Nanobody design against an endonuclease/exonuclease/phosphatase family protein

The surface this nanobody covers is a patch of beta strands, with a neighbouring helix and loop, on an endonuclease/exonuclease/phosphatase family protein from the Bacteroidota/Chlorobiota group. All structures and binding effects described here are computed, and none is measured.

Target sequence: MGFTEPSTHLKVMSFNIRYDNPGDGEHAWDHRKDRVINLIHFYQPDIFGLQEAVHHQVTYVEDHFPDYKRVGVGRDDGKQKGEYSPLFFNASAFEMIDSGTFWLSTTPDKPSKDWDAALPRIATWALLRRTNTNDTLLACNTHFDHRGEKARVESAKLLKSKLPQLAQKHPLILTGDFNSTPTSDPYKTLAGGNTLKDAYKQSEITAVGPYRSFGGFEVVADGQGERIDYIFVSDKIKVHRYATITEEQDGSYPSDHFPVFAEISW

Starting nanobody: DVQLQASGGGSVQAGGSLRLSCVASQNILRFSVLGWYRQVPGSQRERVALIFKDSIEYAGSVEGRFTISRDNAKNSIYLQMNNLKPEDSAVYYCRAGRTDFYWGQGTQVTVSS

Modelled complex:
């Protein structure tokens, strides 16, 4: 019999679930939504961030996770319109101290876009107190612009400026789809210095799953493709395990992205 | 339906002191979070001081100078601000909540050099 809790470890997931696009045909949300739900239920993350969720996708996830609380708003109006980057957290494990949303722009307090961004982009954050301890954690989830590389670089700079102010002295995690590979300038901006570390690189044991996080609803050759989904952690956080999850059923993937998963402590 | 009324702001010279008060319309024992935030126009609100259950914490910029406290009998939250600096000039908001969160209307603090 191995050791069991009380665990100080937290399970964190980032999952771009692909927005509901009827043009996706056999890959449209209605055909895969339960695979998304079942995958999250199986891994039981204490905190998970989603990308590309439109309102009815957010409410579908909420309805299937009644023990979780959600923060986040739609990017178009700060209410329900457009894609969310929502954060979900287990309400038995956390109490929320504070939360908010800012736009990745030069006017972050209101719906906006700048630079070469194609779309408004947001970061959703929550300051969470663990119910079993007096530990506090800042969690942030985002989705960088897919077309504008300057927008992605400037978004990385904005996060590096704002997140330490929000977290103050507390540990910080950042989940998301950054539309940026590890050799790109947006990644180098995020991972530069000692404020944020890539959980994939910090894992105490060999990470499981493919290097890539984008599969496009297809089986992709091992070791090829793009890693654009990340969990970043602040300096004090240890990363015990990391996985890129390629769960599928009869060749049917839950999304065109794979979730990334980390077990952390501090 | 919870109302928070903040007061005690004003103008003071650098090095001076002010005491902010916030009176809740309901029993503050029902809240797990009591706090003070501040905002300079064009900036995001900054968390300044927080009581969460049994713990108290401060922003690094005010630690050692500011003290948050509560008086449960008066349903009040206080912020004692000592050795004020021009950088402390802002609108100060009290905040309280557990699952839902409420803000006070704000009180202006102006520190002249």
């Amino acid at each position: 019999m191995g050791f069991t809790e009380p665990s100080t470890h937290l399970k964190v997931m980032s999952f771009n679930i692909r927005y509901d696009n009827p043009g996706d045909g056999e890959h449209a949300w209605d055909h895969r939504k339960d695979r998304v739900i079942n995958l999250i239920h199986f891994y039981q993350p204490d905190i998970f961030g989603l990308q590309e969720a439109v309102h009815h996708q957010v409410t579908y996830v909420e309805d299937h996770f009644p023990d979780y609380k959600r923060v986040g708003v739609g990017r178009d109006d700060g209410k329900q319109k457009g894609e969310y980057s929502p954060l979900f957290f287990n309400a038995s494990a956390f109490e929320m101290i504070d939360s908010g949303t800012f736009w990745l722009s030069t006017t972050p307090d209101k719906p906006s876009k700048d630079w070469d961004a194609a779309l408004p982009r947001i970061a959703t954050w929550a300051l969470l107190r663990r119910t079993n301890t007096n530990d506090t954690l800042l969690a942030c989830n985002t989705h960088f612009d897919h077309r504008g590389e300057k927008a992605r670089v400037e978004s990385a700079k904005l996060l590096k400026s704002k997140l330490p102010q929000l977290a103050q002295k507390h540990p910080l995690i950042l989940t998301g789809d950054f539309n940026s590979t590890p050799t790109s300038d947006p990644y180098k901006t995020l991972a530069g210095g000692n404020t944020l570390k890539d959980a994939y690189k910090q894992s105490e044991i060999t990470a499981v799953g493919p290097y890539r996080s984008f599969g496009g609803f297809e089986v992709v050759a091992d070791g090829q493709g793009e890693r654009i989904d990340y969990i970043f952690v602040s300096d004090k956080i240890k990363v015990h395990r990391y996985a890129t999850i390629t769960e599928e059923q009869d060749g049917s993937y839950p999304s065109d992205h794979f979730p990334v998963f980390a077990e952390i402590s501090w | 339906d919870v109302q928070l009324q903040a007061s005690g702001g004003g103008s003071v010279q650098a090095g001076g002191s002010l005491r902010l008060s916030c009176v809740a319309s309901q029993n503050i024992l029902r809240f797990s979070v009591l706090g003070w935030y501040r905002q300079v126009p064009g900036s995001q609100r900054e968390r300044v001081a927080l009581i969460f259950k049994d713990s108290i914490e401060y922003a690094g910029s005010v630690e050692g100078r500011f003290t948050i406290s509560r008086d449960n009998a008066k349903n009040s939250i206080y912020l004692q601000m000592n050795n004020l600096k021009p950088e402390d000039s802002a609108v100060y908001y009290c905040r309280a909540g557990r699952t839902d969160f409420y803000w006070g209307q704000g009180t202006q603090v102006t520190v002249s050099s």

Residues are numbered sequentially along each chain, not by an antibody scheme. At the start, binder V33, L50, F52 and F101 gather around target I97, while binder Y37 and R95 bond to target D98. In CDR2, binder K53, S55 and E57 meet target E95, R129 and H170 respectively. Framework residues Q44 and R47 of the binder reach target K162, L166 and Q168. Every edit is in the binder, and each mutant is built on and compared with the baseline, the best design so far.

Mutant 1. For the F52D+E57D variant, the predicted strength of binding shrinks sharply. Binder F52 in CDR2 rests against target E95, I97 and R129, and binder E57 hydrogen-bonds to target H170. The mutant has no reliable pose, so its contacts are unknown. An aspartate at 52 would put charge beside a hydrophobic residue and another acid, and one at 57 may be too short to reach the histidine. Either could be responsible.

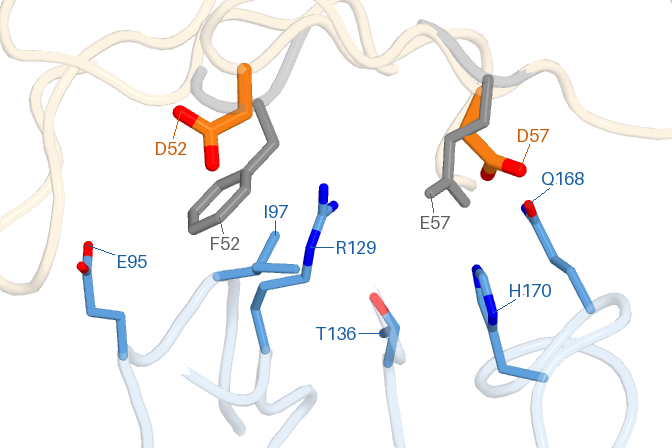
F52D+E57D laid onto the baseline pose near target E95, I97, R129 and H170, with old side chains gray, new ones orange and target residues blue. Only one of the repeated predictions is pictured each time, with dashes for its possible hydrogen bonds; the text counts only contacts that most of the models share.

Mutant 2. With R95N+F101S, the modelled complex seems far more loosely bound. Both edits fall in CDR3, where binder R95 forms a salt bridge with target D98 and a hydrogen bond to the backbone of target I97, and binder F101 covers target M96 and I97. No dependable pose emerges. Small polar residues would give up both the charge pair and the hydrophobic cover, and the two effects cannot be separated.

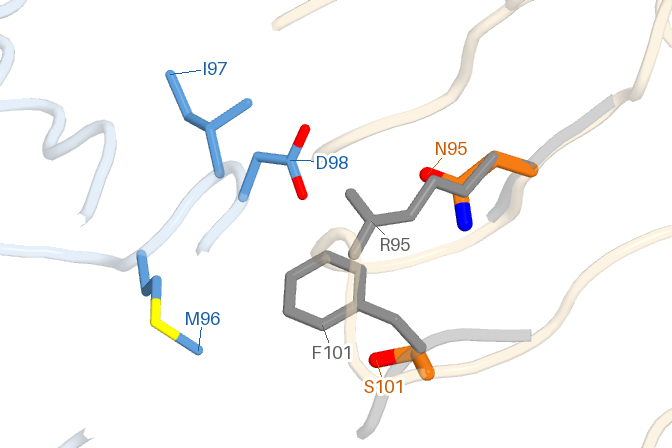
R95N+F101S laid onto the baseline pose beside target M96, I97 and D98.

Mutant 3. The edits are S55H+R95G, and the predicted outcome is a large loss of affinity. The model again fails to place the binder with confidence. Glycine leaves binder position 95 with no side chain to offer target D98, while histidine puts a bulky ring where binder S55 hydrogen-bonds to target R129. Both are plausible costs.

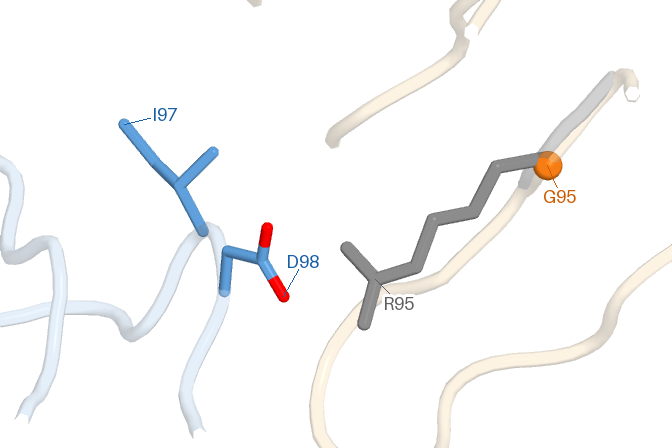
R95G laid onto the baseline pose beside target I97 and D98.

Mutant 4. What is modelled in this case is R95H, and it appears to leave binding about the same. Binder H95 only grazes target I97 and D98, without the arginine's salt bridge or hydrogen bond. Those bonds therefore seem dispensable in this setting, and their loss alone may not account for mutants 2 and 3. The starting design remains the baseline.

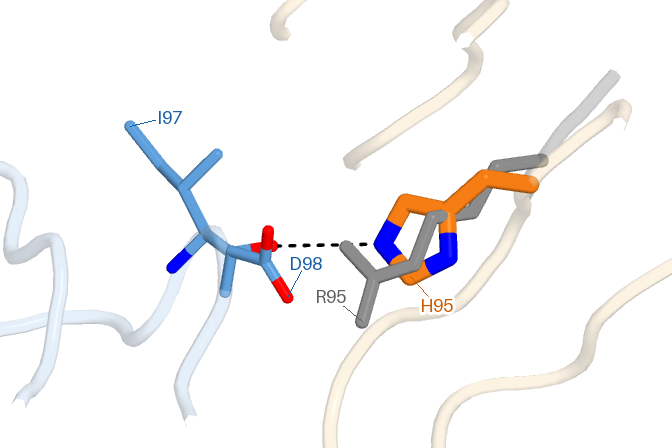
R95H beside target I97 and D98.

Mutant 5. Carrying S55D, the binder is predicted to be severely impaired relative to the baseline. Binder S55 hydrogen-bonds to target R129, and an acid looks like a natural partner for that arginine, yet no trustworthy pose results. The contacts give no explanation, though the cost of stripping water from a carboxylate is one possibility.

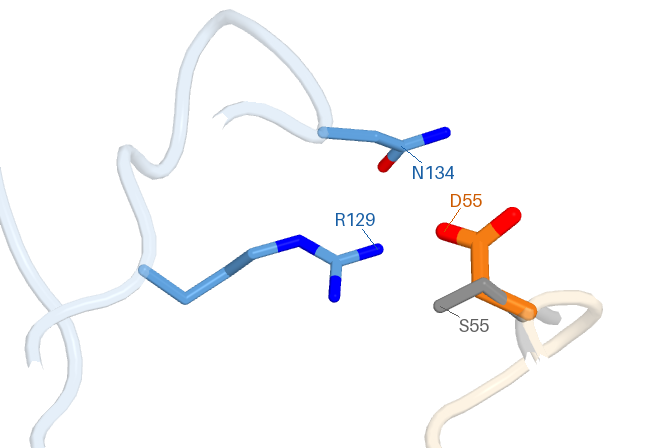
S55D laid onto the baseline pose near target R129 and N134.

Mutant 6. For the R98T variant, the computed strength of binding grows. Binder position 98 in CDR3 only brushes target M96 with either side chain, and binder R95 loses its packing against target D98, so the contacts do not explain the gain. A short, neutral side chain may be easier to accommodate here than a long, charged one. R98T is carried into the baseline.

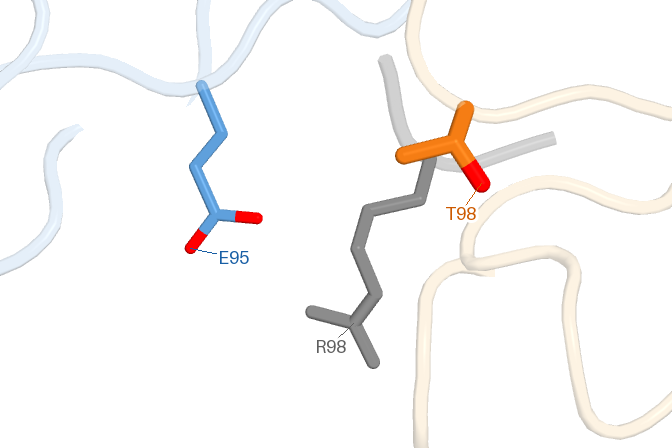
R98T near target E95.

Mutant 7. With A59T+R95Y, the predicted complex seems much more loosely bound. Binder A59 in CDR2 has only a glancing contact with target Q168, while binder R95 pairs with target D98. The new pose is too uncertain to interpret. Since histidine is tolerated at 95, loss of charge is an incomplete explanation. The larger tyrosine may crowd the strand, or the branched threonine may fit poorly at 59.

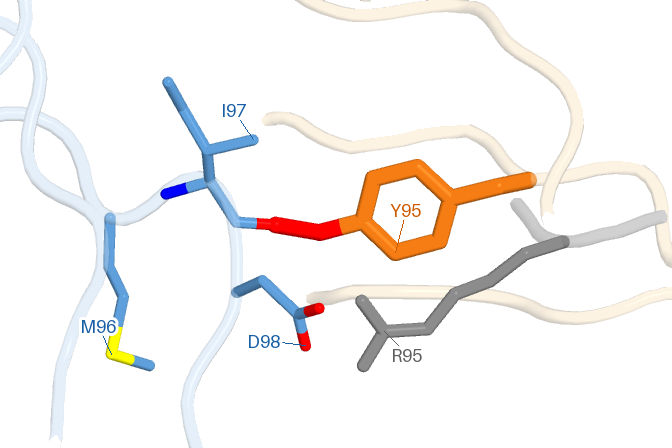
R95Y beside target M96, I97 and D98.

Mutant 8. For F52I+T99D, the predicted outcome is a gain of affinity. Binder T99 in CDR3 hardly reaches target K69 and M96, whereas D99 forms a salt bridge with K69. Binder I52 keeps the packing on target I97 and R129, gives up target E95, and hydrogen-bonds to R129 through its backbone. Binder K53 now packs against target E95, while binder L50 and F101 lose their packing on target I97. The new charge pair is an attractive explanation, but neither edit is tested alone. Both join the baseline.

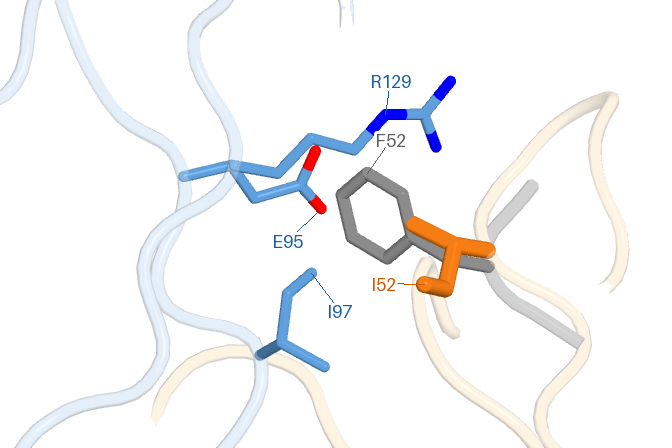
F52I among target E95, I97 and R129.

Mutant 9. Here the model is of L29T+I52F, which appears to leave binding essentially unaffected. Binder position 29 in CDR1 has no lasting target contact before or after. Restoring binder F52 brings back its packing on target E95 and that of binder L50 and F101 on target I97. The backbone bond to target R129 disappears, as does the packing of binder K53 on target E95. Either hydrophobic residue seems to serve at 52, which points toward T99D as the useful edit in mutant 8, although L29T clouds the comparison. The baseline stays.

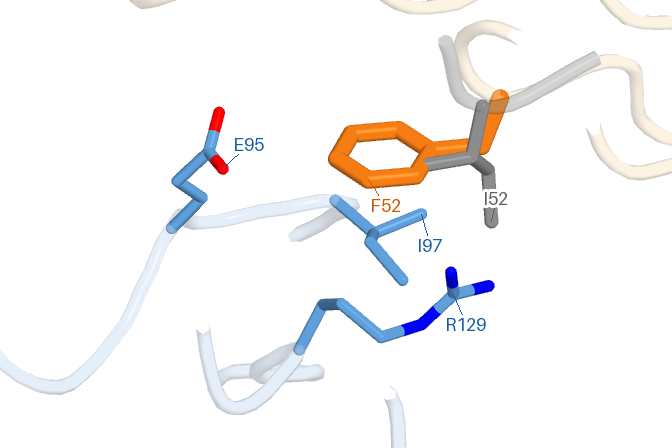
I52F among target E95, I97 and R129.

Mutant 10. Carrying S55D, now alongside the edits of mutants 6 and 8, the binder is impaired in predicted binding. This time there is a pose, in which binder D55 replaces the serine's hydrogen bond with packing and a salt bridge to target R129. Meanwhile binder V33 loses its packing on target I97. The new charge pair may not repay the cost of desolvation and the lost hydrophobic contact.

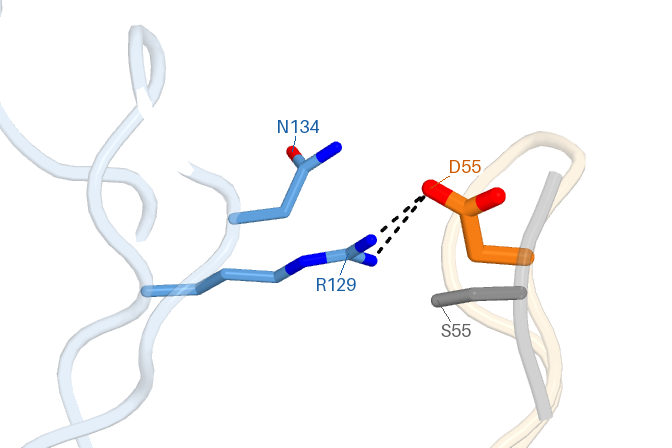
S55D near target R129 and N134.

Mutant 11. For the V33M+R95N variant, the modelled strength of binding falls steeply. Binder V33 in CDR1 sits against target I97, and binder R95 bonds to that residue's backbone and to target D98. No convincing pose remains. The longer methionine may overfill the space, and asparagine may be too short to bond to the strand. R95N features in another large loss in mutant 2, but neither case isolates it.

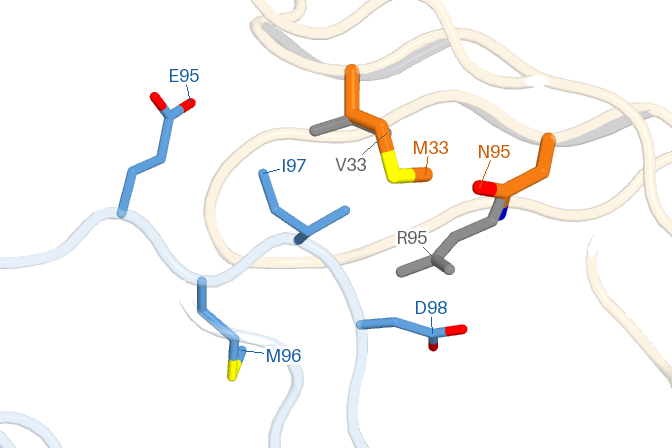
V33M+R95N laid onto the baseline pose along target E95, M96, I97 and D98.

Mutant 12. With S55D+D100T, the computed complex seems about as tightly bound as the baseline. Binder D55 again packs against target R129 and forms a salt bridge with it. Binder position 100 in CDR3 makes no stable contact as either residue. Binder F101 regains its packing on target I97, while binder K53 loses its packing on target E95. Comparison with mutant 10 suggests that D100T offsets the cost of S55D, perhaps by letting CDR3 settle differently. Neither edit is kept.

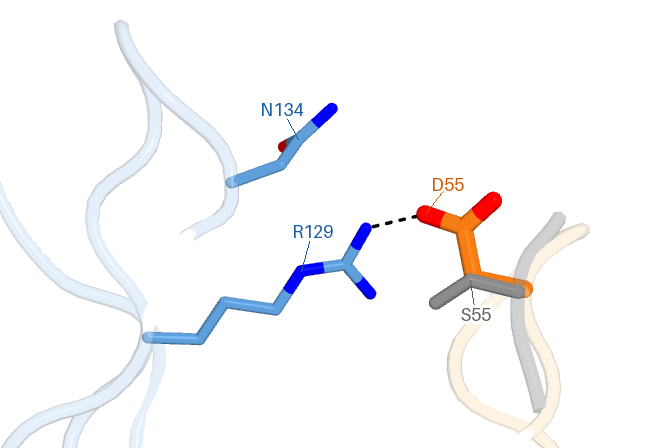
S55D with target R129 and N134.

Mutant 13. The edits are L29T+T98A, with a gain of affinity as the predicted outcome. Binder position 29 still makes no steady contact, but binder A98 packs against target E95, whereas T98 has no consistent partner. The framework contacts also rearrange. Binder Q44 leaves target K162, hydrogen-bonds to the backbone of target T101, and both packs and hydrogen-bonds at target D109. Binder R47 loses its packing on target L127 and its backbone bond to target Q168. The small alanine may let CDR3 sit closer, though a contribution from L29T cannot be excluded. Both edits enter the baseline.

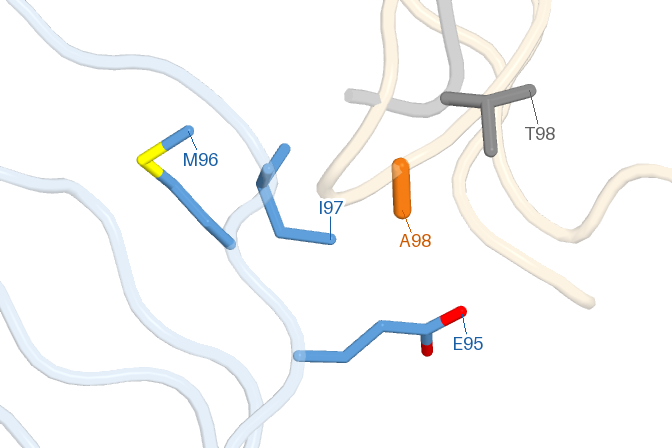
T98A beside target E95, M96 and I97.

Mutant 14. Modelled next is E57D+A98L, which appears to impair binding severely. In the baseline, binder E57 packs against target H170 and hydrogen-bonds to it, and binder A98 touches target E95. The mutant cannot be placed reliably. Aspartate may fall short of the histidine, consistent with mutant 1, and leucine may be too bulky at 98, consistent with the gains from smaller residues there. Neither edit is isolated, and the baseline stays.

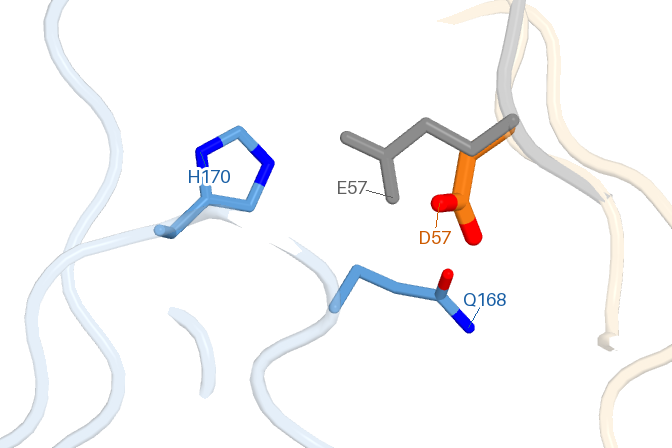
E57D laid onto the baseline pose near target Q168 and H170.

The best design overall is mutant 13, which differs from the start by L29T+F52I+R98A+T99D. It is predicted to bind far better than the starting nanobody, with a confidently modelled interface.

Final nanobody: DVQLQASGGGSVQAGGSLRLSCVASQNITRFSVLGWYRQVPGSQRERVALIIKDSIEYAGSVEGRFTISRDNAKNSIYLQMNNLKPEDSAVYYCRAGADDFYWGQGTQVTVSS

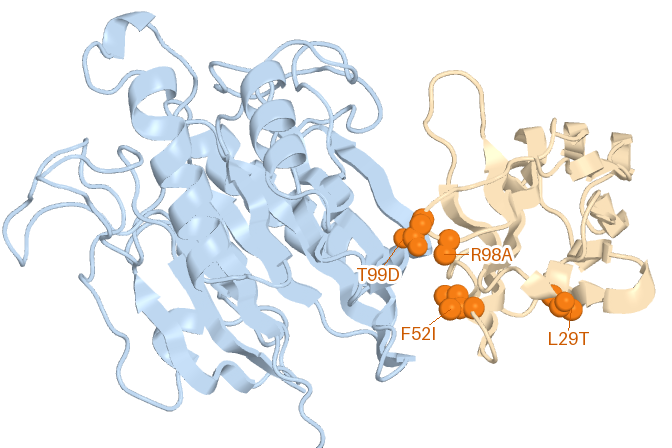
The whole final complex, with the target pale blue, the binder pale orange and the side chains that differ from the start as orange spheres.

The predictions favor a binder that covers the target strand from E95 to D98 with hydrophobic groups in the middle and polar partners around them. In the final model, binder V33, I52 and F101 cover target I97, with phenylalanine an apparent alternative at 52. Binder Y37, R47 and R95 engage target D98, although histidine at 95 is tolerated in the starting design. CDR3 fares best with a small residue at 98 and an acid at 99, where binder D99 pairs with target K69 and hydrogen-bonds to the backbone of target M96. At the margins, binder E57 reaches target H170, and binder S43 and Q44 bond to target D109.

The predictions argue against aspartate at binder position 55, which never improves on the baseline even when it pairs with target R129. They also suggest avoiding a shorter acid at 57, bulk at 33 or 98, small polar residues at 52 or 101, and asparagine, glycine or tyrosine at 95. These last cautions are less certain, because they rest mainly on paired edits.